Design review of a minibinder against a Verrucomicrobiota cyclic nucleotide-binding domain-containing protein

Target sequence: MKEFAYIHDEENVPDTLLRVPFLETFNKSQLDDILNSSSIVECEPGDTIVADGEEASRIFILLAGRVNVEKNGKVLVSMDHTGDIFGEFAALSDERRTASVVAETTAVCLAVDQKFLEYAKPKKDNPEFYAALYEFIAKLTAKRLKATSEALARMDKELRELKAAANAD

Starting binder, 80 residues: MSEKELEGFVREIKISDKVSLIAEVAPFPDGIVGLKLELKPDEDSDVELDEEEEEKIKKIAEDFKKFLKKVVKKLKKKLQ

This is the structural model for those sequences.
């Protein structure tokens, strides 16, 4: 796994980055601050990007490839859409990583240092930034709750079908 | 020539008799460019940099970033 400093041209932001939902919630000045302190992480298949139980310091945004969220040797979720976010529980939640994220294919991620977000956080005179960040976190949390609820419903349906098949014999 | 894109490269830059700087430039899709800087000691020991070496590395890093920003601008102009 290789890590590069992102070479940010403030006059010419790539369309790939402009379309990332997390980045769309920030104004131009905030976006430049984030991107000027961001890294690009290039992953090979099998690379661990986020380790279960690791202390989180960065948020990752998938730019290309496919990654898997894994726990206890099982794939829980796959992500393959540009702009998919992982590793968001850093300084905001005081929680360690609860699962690993492993590259399934060659993958490219934007890594945003949460230490920068902490320095932007303390000022009462920057409420638009915090409102955008918390709105994003709330939407992401809601999206993941929905996905988990749907997965539980699918598991319940499968269990009922297995029971029905066993009783038909 | 005209169909060539930025290709990645690696360059070793000697800072002193004790340490070199390895610079890797990598292109990514949609004109995204990354720069990796890594210290390479010339011996198998931990390297502690003096102030002169630190300033030289900082200057080189700044010059590389400026150069790469110009390259990124040129790439986007060509694609438009």
């Amino acid at each position: 796994m290789k890590e590069f400093a992102y070479i940010h041209d403030e006059e010419n932001v790539p369309d790939t980055l402009l379309r990332v939902p997390f980045l769309e919630t920030f104004n131009k000045s905030q976006l430049d601050d984030i991107l000027n302190s961001s890294s690009i992480v290039e992953c090979e298949p099998g690379d661990t990007i986020v380790a279960d139980g690791e202390e989180a310091s960065r948020i990752f945004i998938l730019l290309a490839g496919r990654v898997n969220v894994e726990k206890n040797g099982k794939v829980l979720v796959s992500m393959d859409h540009t702009g998919d976010i992982f590793g968001e529980f850093a300084a905001l939640s005081d929680e360690r990583r609860t699962a690993s994220v492993v590259a399934e294919t060659t993958a490219v991620c934007l890594a945003v240092d949460q230490k920068f977000l902490e320095y932007a956080k303390p000022k009462k005179d920057n409420p638009e930034f915090y409102a955008a960040l918390y709105e994003f976190i709330a939407k992401l949390t809601a999206k993941r709750l929905k996905a988990t609820s749907e997965a539980l419903a699918r598991m319940d349906k499968e269990l009922r079908e297995l029971k029905a098949a066993a009783n038909a014999d | 020539m005209s169909e060539k894109e930025l290709e990645g490269f690696v360059r070793e830059i000697k800072i002193s008799d004790k340490v070199s700087l390895i610079a890797e430039v990598a292109p990514f899709p949609d004109g995204i460019v990354g720069l990796k800087l890594e210290l390479k000691p010339d011996e198998d020991s931990d390297v502690e940099l003096d102030e002169e070496e630190e300033e030289k590395i900082k200057k080189i890093a700044e010059d590389f970033k400026k150069f790469l920003k110009k390259v990124v601008k040129k790439l986007k102009k060509k694609l438009q």

Nothing was assayed; all structures and effects on binding were model predictions.

The site centred on the target's N-terminal strand, K2 to Y6, and the acidic loop after it. The binder's third strand paired alongside, with V33 and L35 making backbone hydrogen bonds to target I7 and A5. From the binder's second strand, E24 formed a salt bridge with target K2, and F28 lay against target F4, I40, E42 and V108. The binder's helix ran beside the target loop.

The first mutant combined F28I, L35V and L68G. Bottom line: far poorer predicted binding, with no reliable placement on the target. Binder F28 had covered the patch around target F4, while both leucines had rested on target I7. Shrinking all three probably removed too much hydrophobic surface.

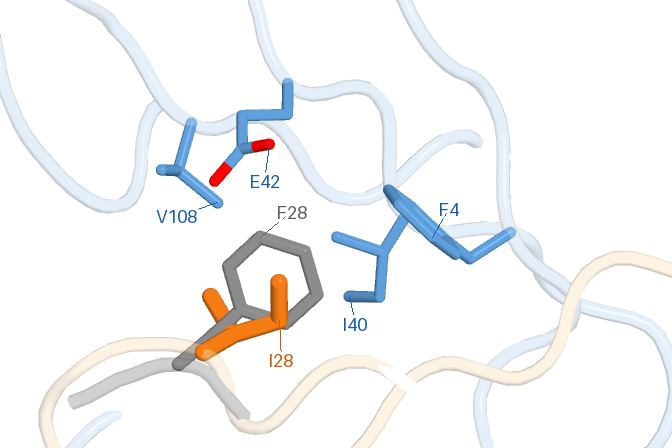
Binder edit F28I, old side chain gray and new orange, with target F4, I40, E42 and V108 in blue. Throughout, dashed lines are the polar contacts of just the one model drawn; a bond that most other predictions lack is treated as absent in the text.

Flag on K36Q with K76M: predicted affinity about the same. Binder Q36 kept the contact with target F4 and added a hydrogen bond to the backbone of target E3, while M76 leaned on target N12 as the lysine had. Neither charge seemed essential. The starting binder remained the best design so far.

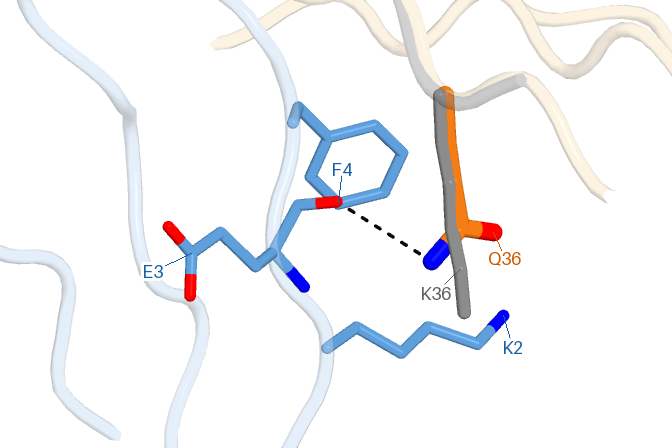
K36Q beside target K2, E3 and F4.

Under V33L, L35I and K65R, the interface was predicted to become much weaker, and no dependable complex emerged. Binder V33 and L35 had provided the strand pairing, whereas helix residue K65 had only grazed target I7. Reshaping the side chains around that isoleucine may have disturbed the pairing.

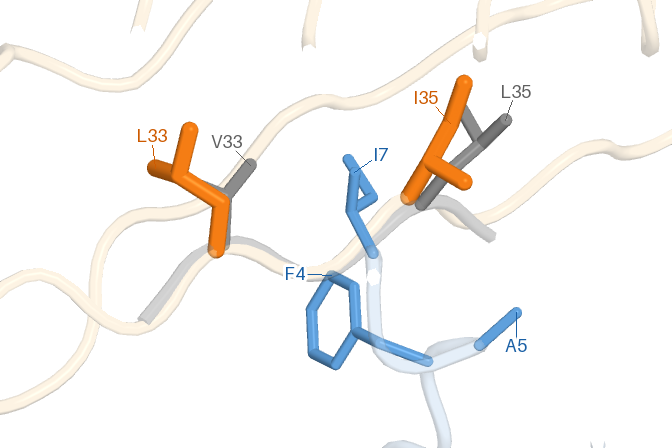
V33L and L35I beside target F4, A5 and I7.

Bottom line on E24K with K69N: far poorer predicted binding, without a trustworthy bound arrangement. Binder K69 had merely brushed target I7 and H8. The likelier cause was the charge reversal at binder position 24, which replaced the salt-bridge partner of target K2 with another lysine.

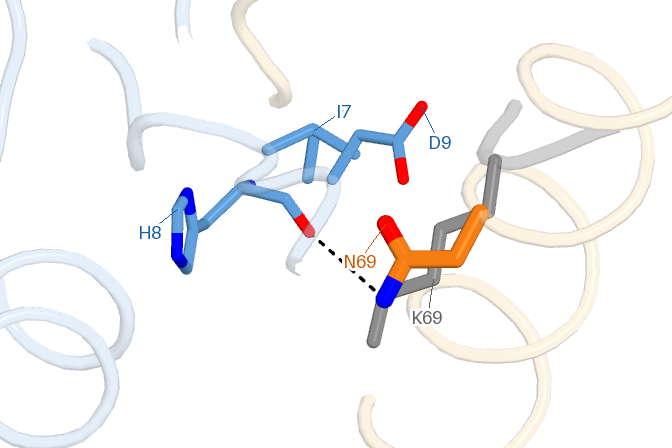
K69N beside target I7, H8 and D9.

Flag on I32Y, K36L, K40I and F64Q: a predicted affinity gain, making this the best design so far. On the third strand, binder Y32 kept target Y6 and P14 and exchanged target I40 for L63, a largely nonpolar surface that plausibly suited a ring. Binder L36 stayed on target F4, and positions 40 and 64 made no lasting contact. Binder K69 and V72 gained target I7 and K77 formed a salt bridge with target E11, though D30 lost its hydrogen bonds to target D15 and T16. All four edits were carried forward, their contributions unresolved.

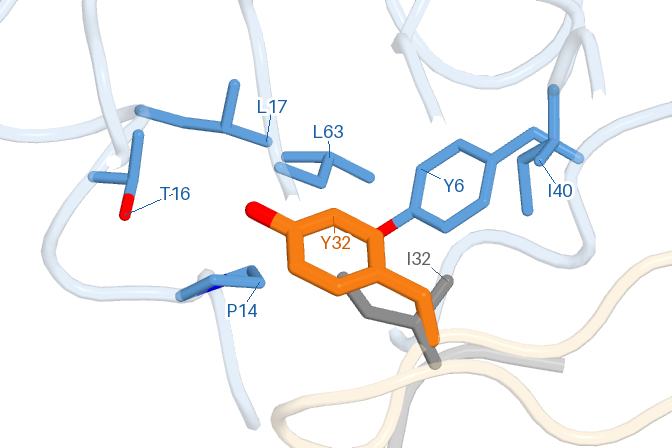
I32Y among target Y6, P14, I40 and L63.

Under F9M, S45G and E62K, the modelled interface became weaker. None of these binder positions consistently reached the target before or after. Elsewhere, binder K65 and L68 gained target I7 as V72 lost it, and K69 hydrogen-bonded to target N36. These shifts did not explain the decline.

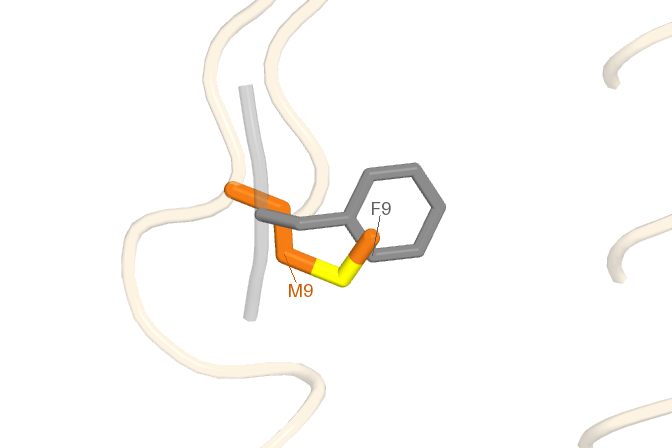
F9M, with no target residue near enough to draw.

Bottom line on A26G, P27V and G31L: improved predicted binding, and all three were kept. Glycine at binder position 26 gave up most of alanine's contact with target F4, and the other two strand positions stayed off the interface. Binder K65 and L68 gained target I7, K69 bonded to target N36, and K77 lost target E11. The same gains had appeared in the previous mutant, so contacts alone did not account for the benefit.

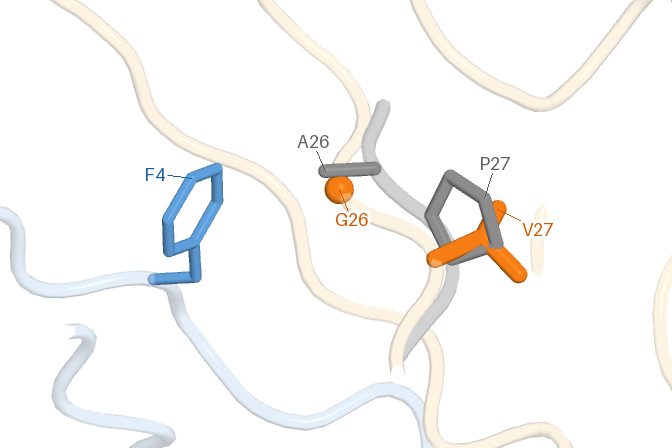
A26G and P27V near target F4.

Flag on F28Y with G34L: a large predicted affinity loss, leaving the binder's position uncertain. Tyrosine added a hydroxyl at the mostly hydrophobic patch around target F4. Binder G34 had sat within the pairing strand, close to target F4, A5, I7 and I40, where leucine may have lacked room.

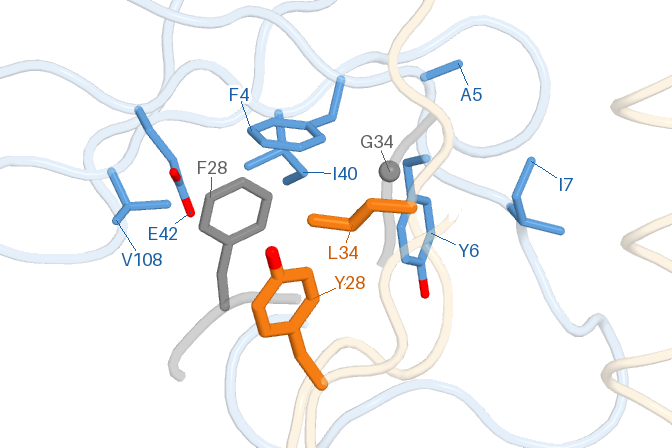
G34L and F28Y facing target F4 to I7, I40, E42 and V108.

Under E24Q, L36I, L68Y and Q80H, the computed interface became much weaker. Binder Q24 lost the salt bridge and only skimmed target K2 and F4. Binder I36 kept target F4 while trading K2 for E3, Y68 stayed on target I7, and H80 dropped a faint contact with target N12. Binder K69 also released target N36. The missing charge at binder position 24 was a plausible cause, though not isolated.

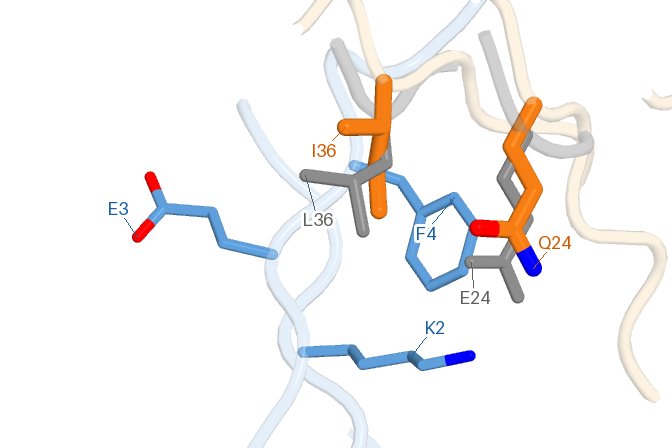
L36I and E24Q beside target K2, E3 and F4.

Bottom line on G26R with K69M: far poorer predicted binding. Binder R26 gained packing on target F4 and a salt bridge to target E42, but approached the like-charged target K2. Binder M69 rested on target H8 and D9, losing lysine's contact with target I7 and its hydrogen bonds to target N36 and the H8 backbone. Binder Y32 left target L17, and K76 swapped target N12 for a salt bridge with D9. Repulsion and lost hydrogen bonds may have outweighed the new ion pairs.

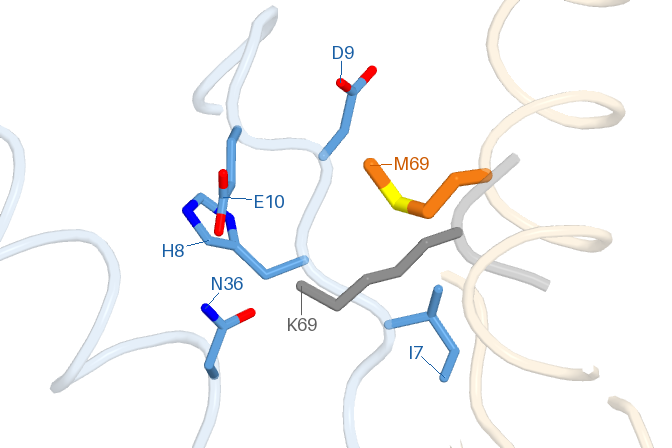
K69M beside target I7 to E10 and N36.

Flag on F9M with K73H: a predicted affinity gain, and both joined the best design so far. Binder K73 had formed a salt bridge with target E11; histidine instead lay against target D9 and E11 and hydrogen-bonded to D9 and N12. A compact polar ring seemed to suit this loop. Binder M9 remained off the interface, although an indirect contribution could not be excluded.

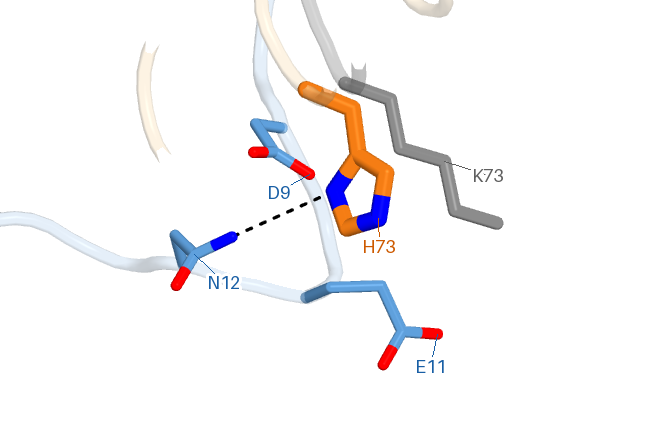
K73H beside target D9, E11 and N12.

Under G34Y, K65W and H73Y, the interface was expected to become much weaker, with no credible docking. Bulky rings replaced the pairing strand's glycine, a lysine lying on target I7, and the histidine bonded to target D9 and N12. Crowding was a reasonable inference, as with G34L.

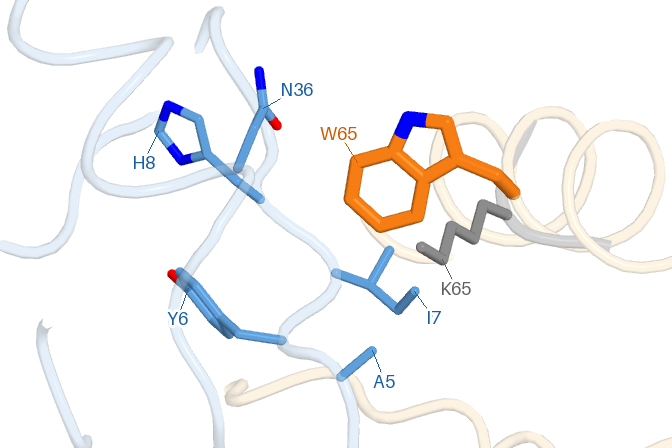
K65W laid onto the earlier design's pose, near target A5 to H8 and N36.

Bottom line on E24D, F28L, P29I and L68Y: far poorer predicted binding, and no settled complex. Aspartate kept the charge but had less reach toward target K2, and leucine removed the ring from the patch around target F4. Binder P29 had contacted target A64, and L68 target I7, so any of the four could have mattered.

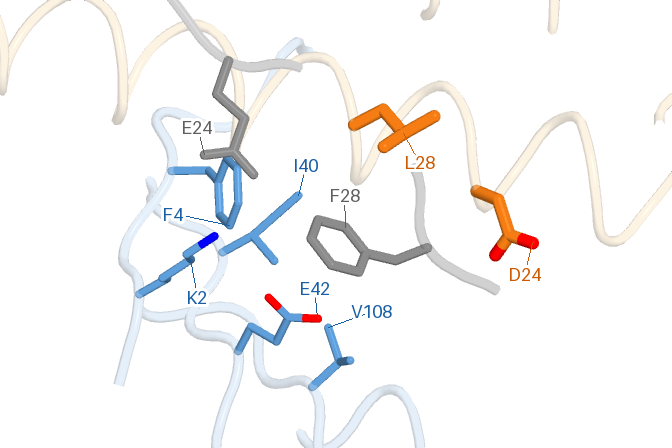
F28L and E24D laid onto the earlier design's pose, near target K2, F4, I40, E42 and V108.

Flag on E7I, E24R, Y32D and H73K: a large predicted affinity loss, with the binder no longer reliably placed. Binder E7 had been off the interface, and H73K restored a previously tolerated residue. Suspicion therefore fell on arginine facing target K2, and on aspartate replacing the ring against target Y6, P14 and L63.

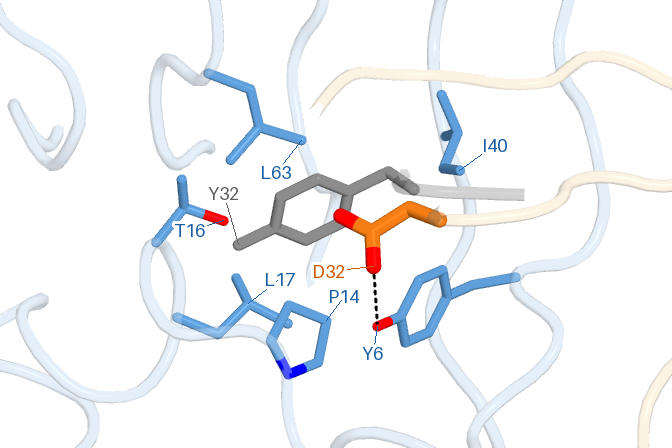
Y32D among target Y6, P14, I40 and L63.

Under L35I, L36R and K65M, the modelled interface became weaker. Binder I35 kept its backbone bond to target A5 and gained target I7, but V33, M65 and L68 all lost that isoleucine, and K69 lost its bond to target H8. Binder R36 kept target F4 and spread onto target E3 and K2, whose like charge probably counted against it.

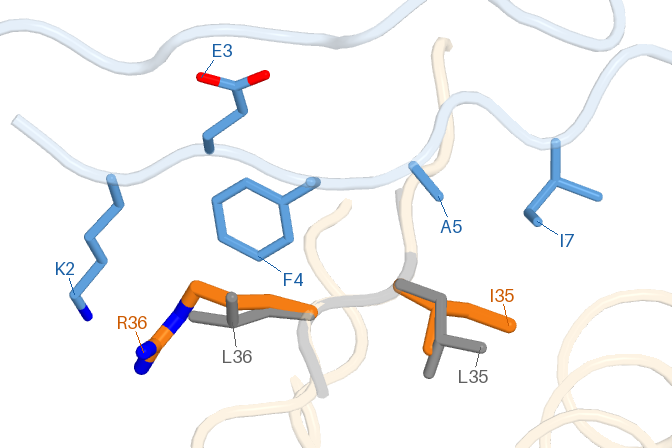
L36R and L35I along target K2 to A5 and I7.

Bottom line on F28L, K69Y and V72R: far poorer predicted binding, with no convincing bound structure. The ring against target F4 was again removed, as was the lysine that had contacted target I7, H8 and N36 and paired with target E10. Binder V72 had only lightly met target I7 and D9, making the first two edits the likelier causes.

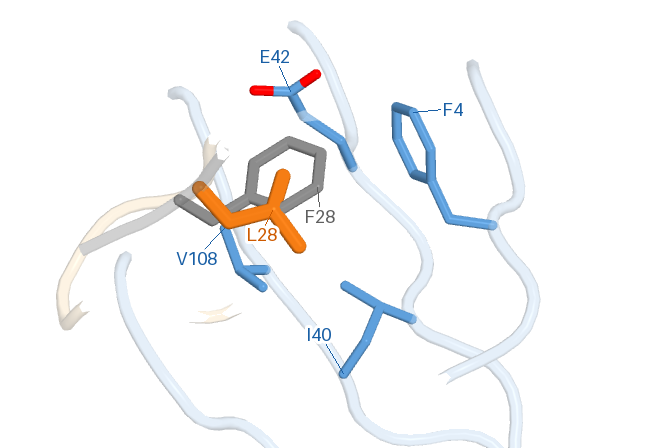
F28L beside target F4, I40, E42 and V108.

The overall best design was the mutant that added F9M and K73H, which also carried A26G, P27V, G31L, I32Y, K36L, K40I and F64Q. It was predicted to bind far better than the start, through a confidently modelled interface.

Final sequence: MSEKELEGMVREIKISDKVSLIAEVGVFPDLYVGLLLELIPDEDSDVELDEEEEEKIKKIAEDQKKFLKKVVHKLKKKLQ

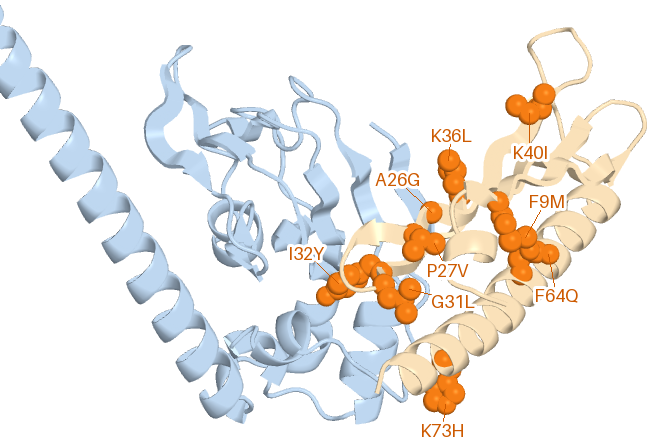
The final complex, target pale blue and binder pale orange, with side chains that differ from the start as orange spheres.

Because edits always came in groups, preferences at single positions remained inferences. The predictions favored a binder strand paired to target I7 and A5 through V33 and L35, with glycine between them and leucine at 36 against target F4. Around that strand they favored glutamate at binder position 24 for target K2, phenylalanine at 28 for the patch of target F4, I40 and V108, and tyrosine at 32 for target Y6, P14 and L63. On the binder's helix, they favored K65 and L68 against target I7, K69 bonding to target H8, E10 and N36, and H73 bonding to target D9 and N12. They disfavored mutants that replaced binder E24, F28 or K69, added bulk at position 34, put an acid at 32, or brought arginine near target K2.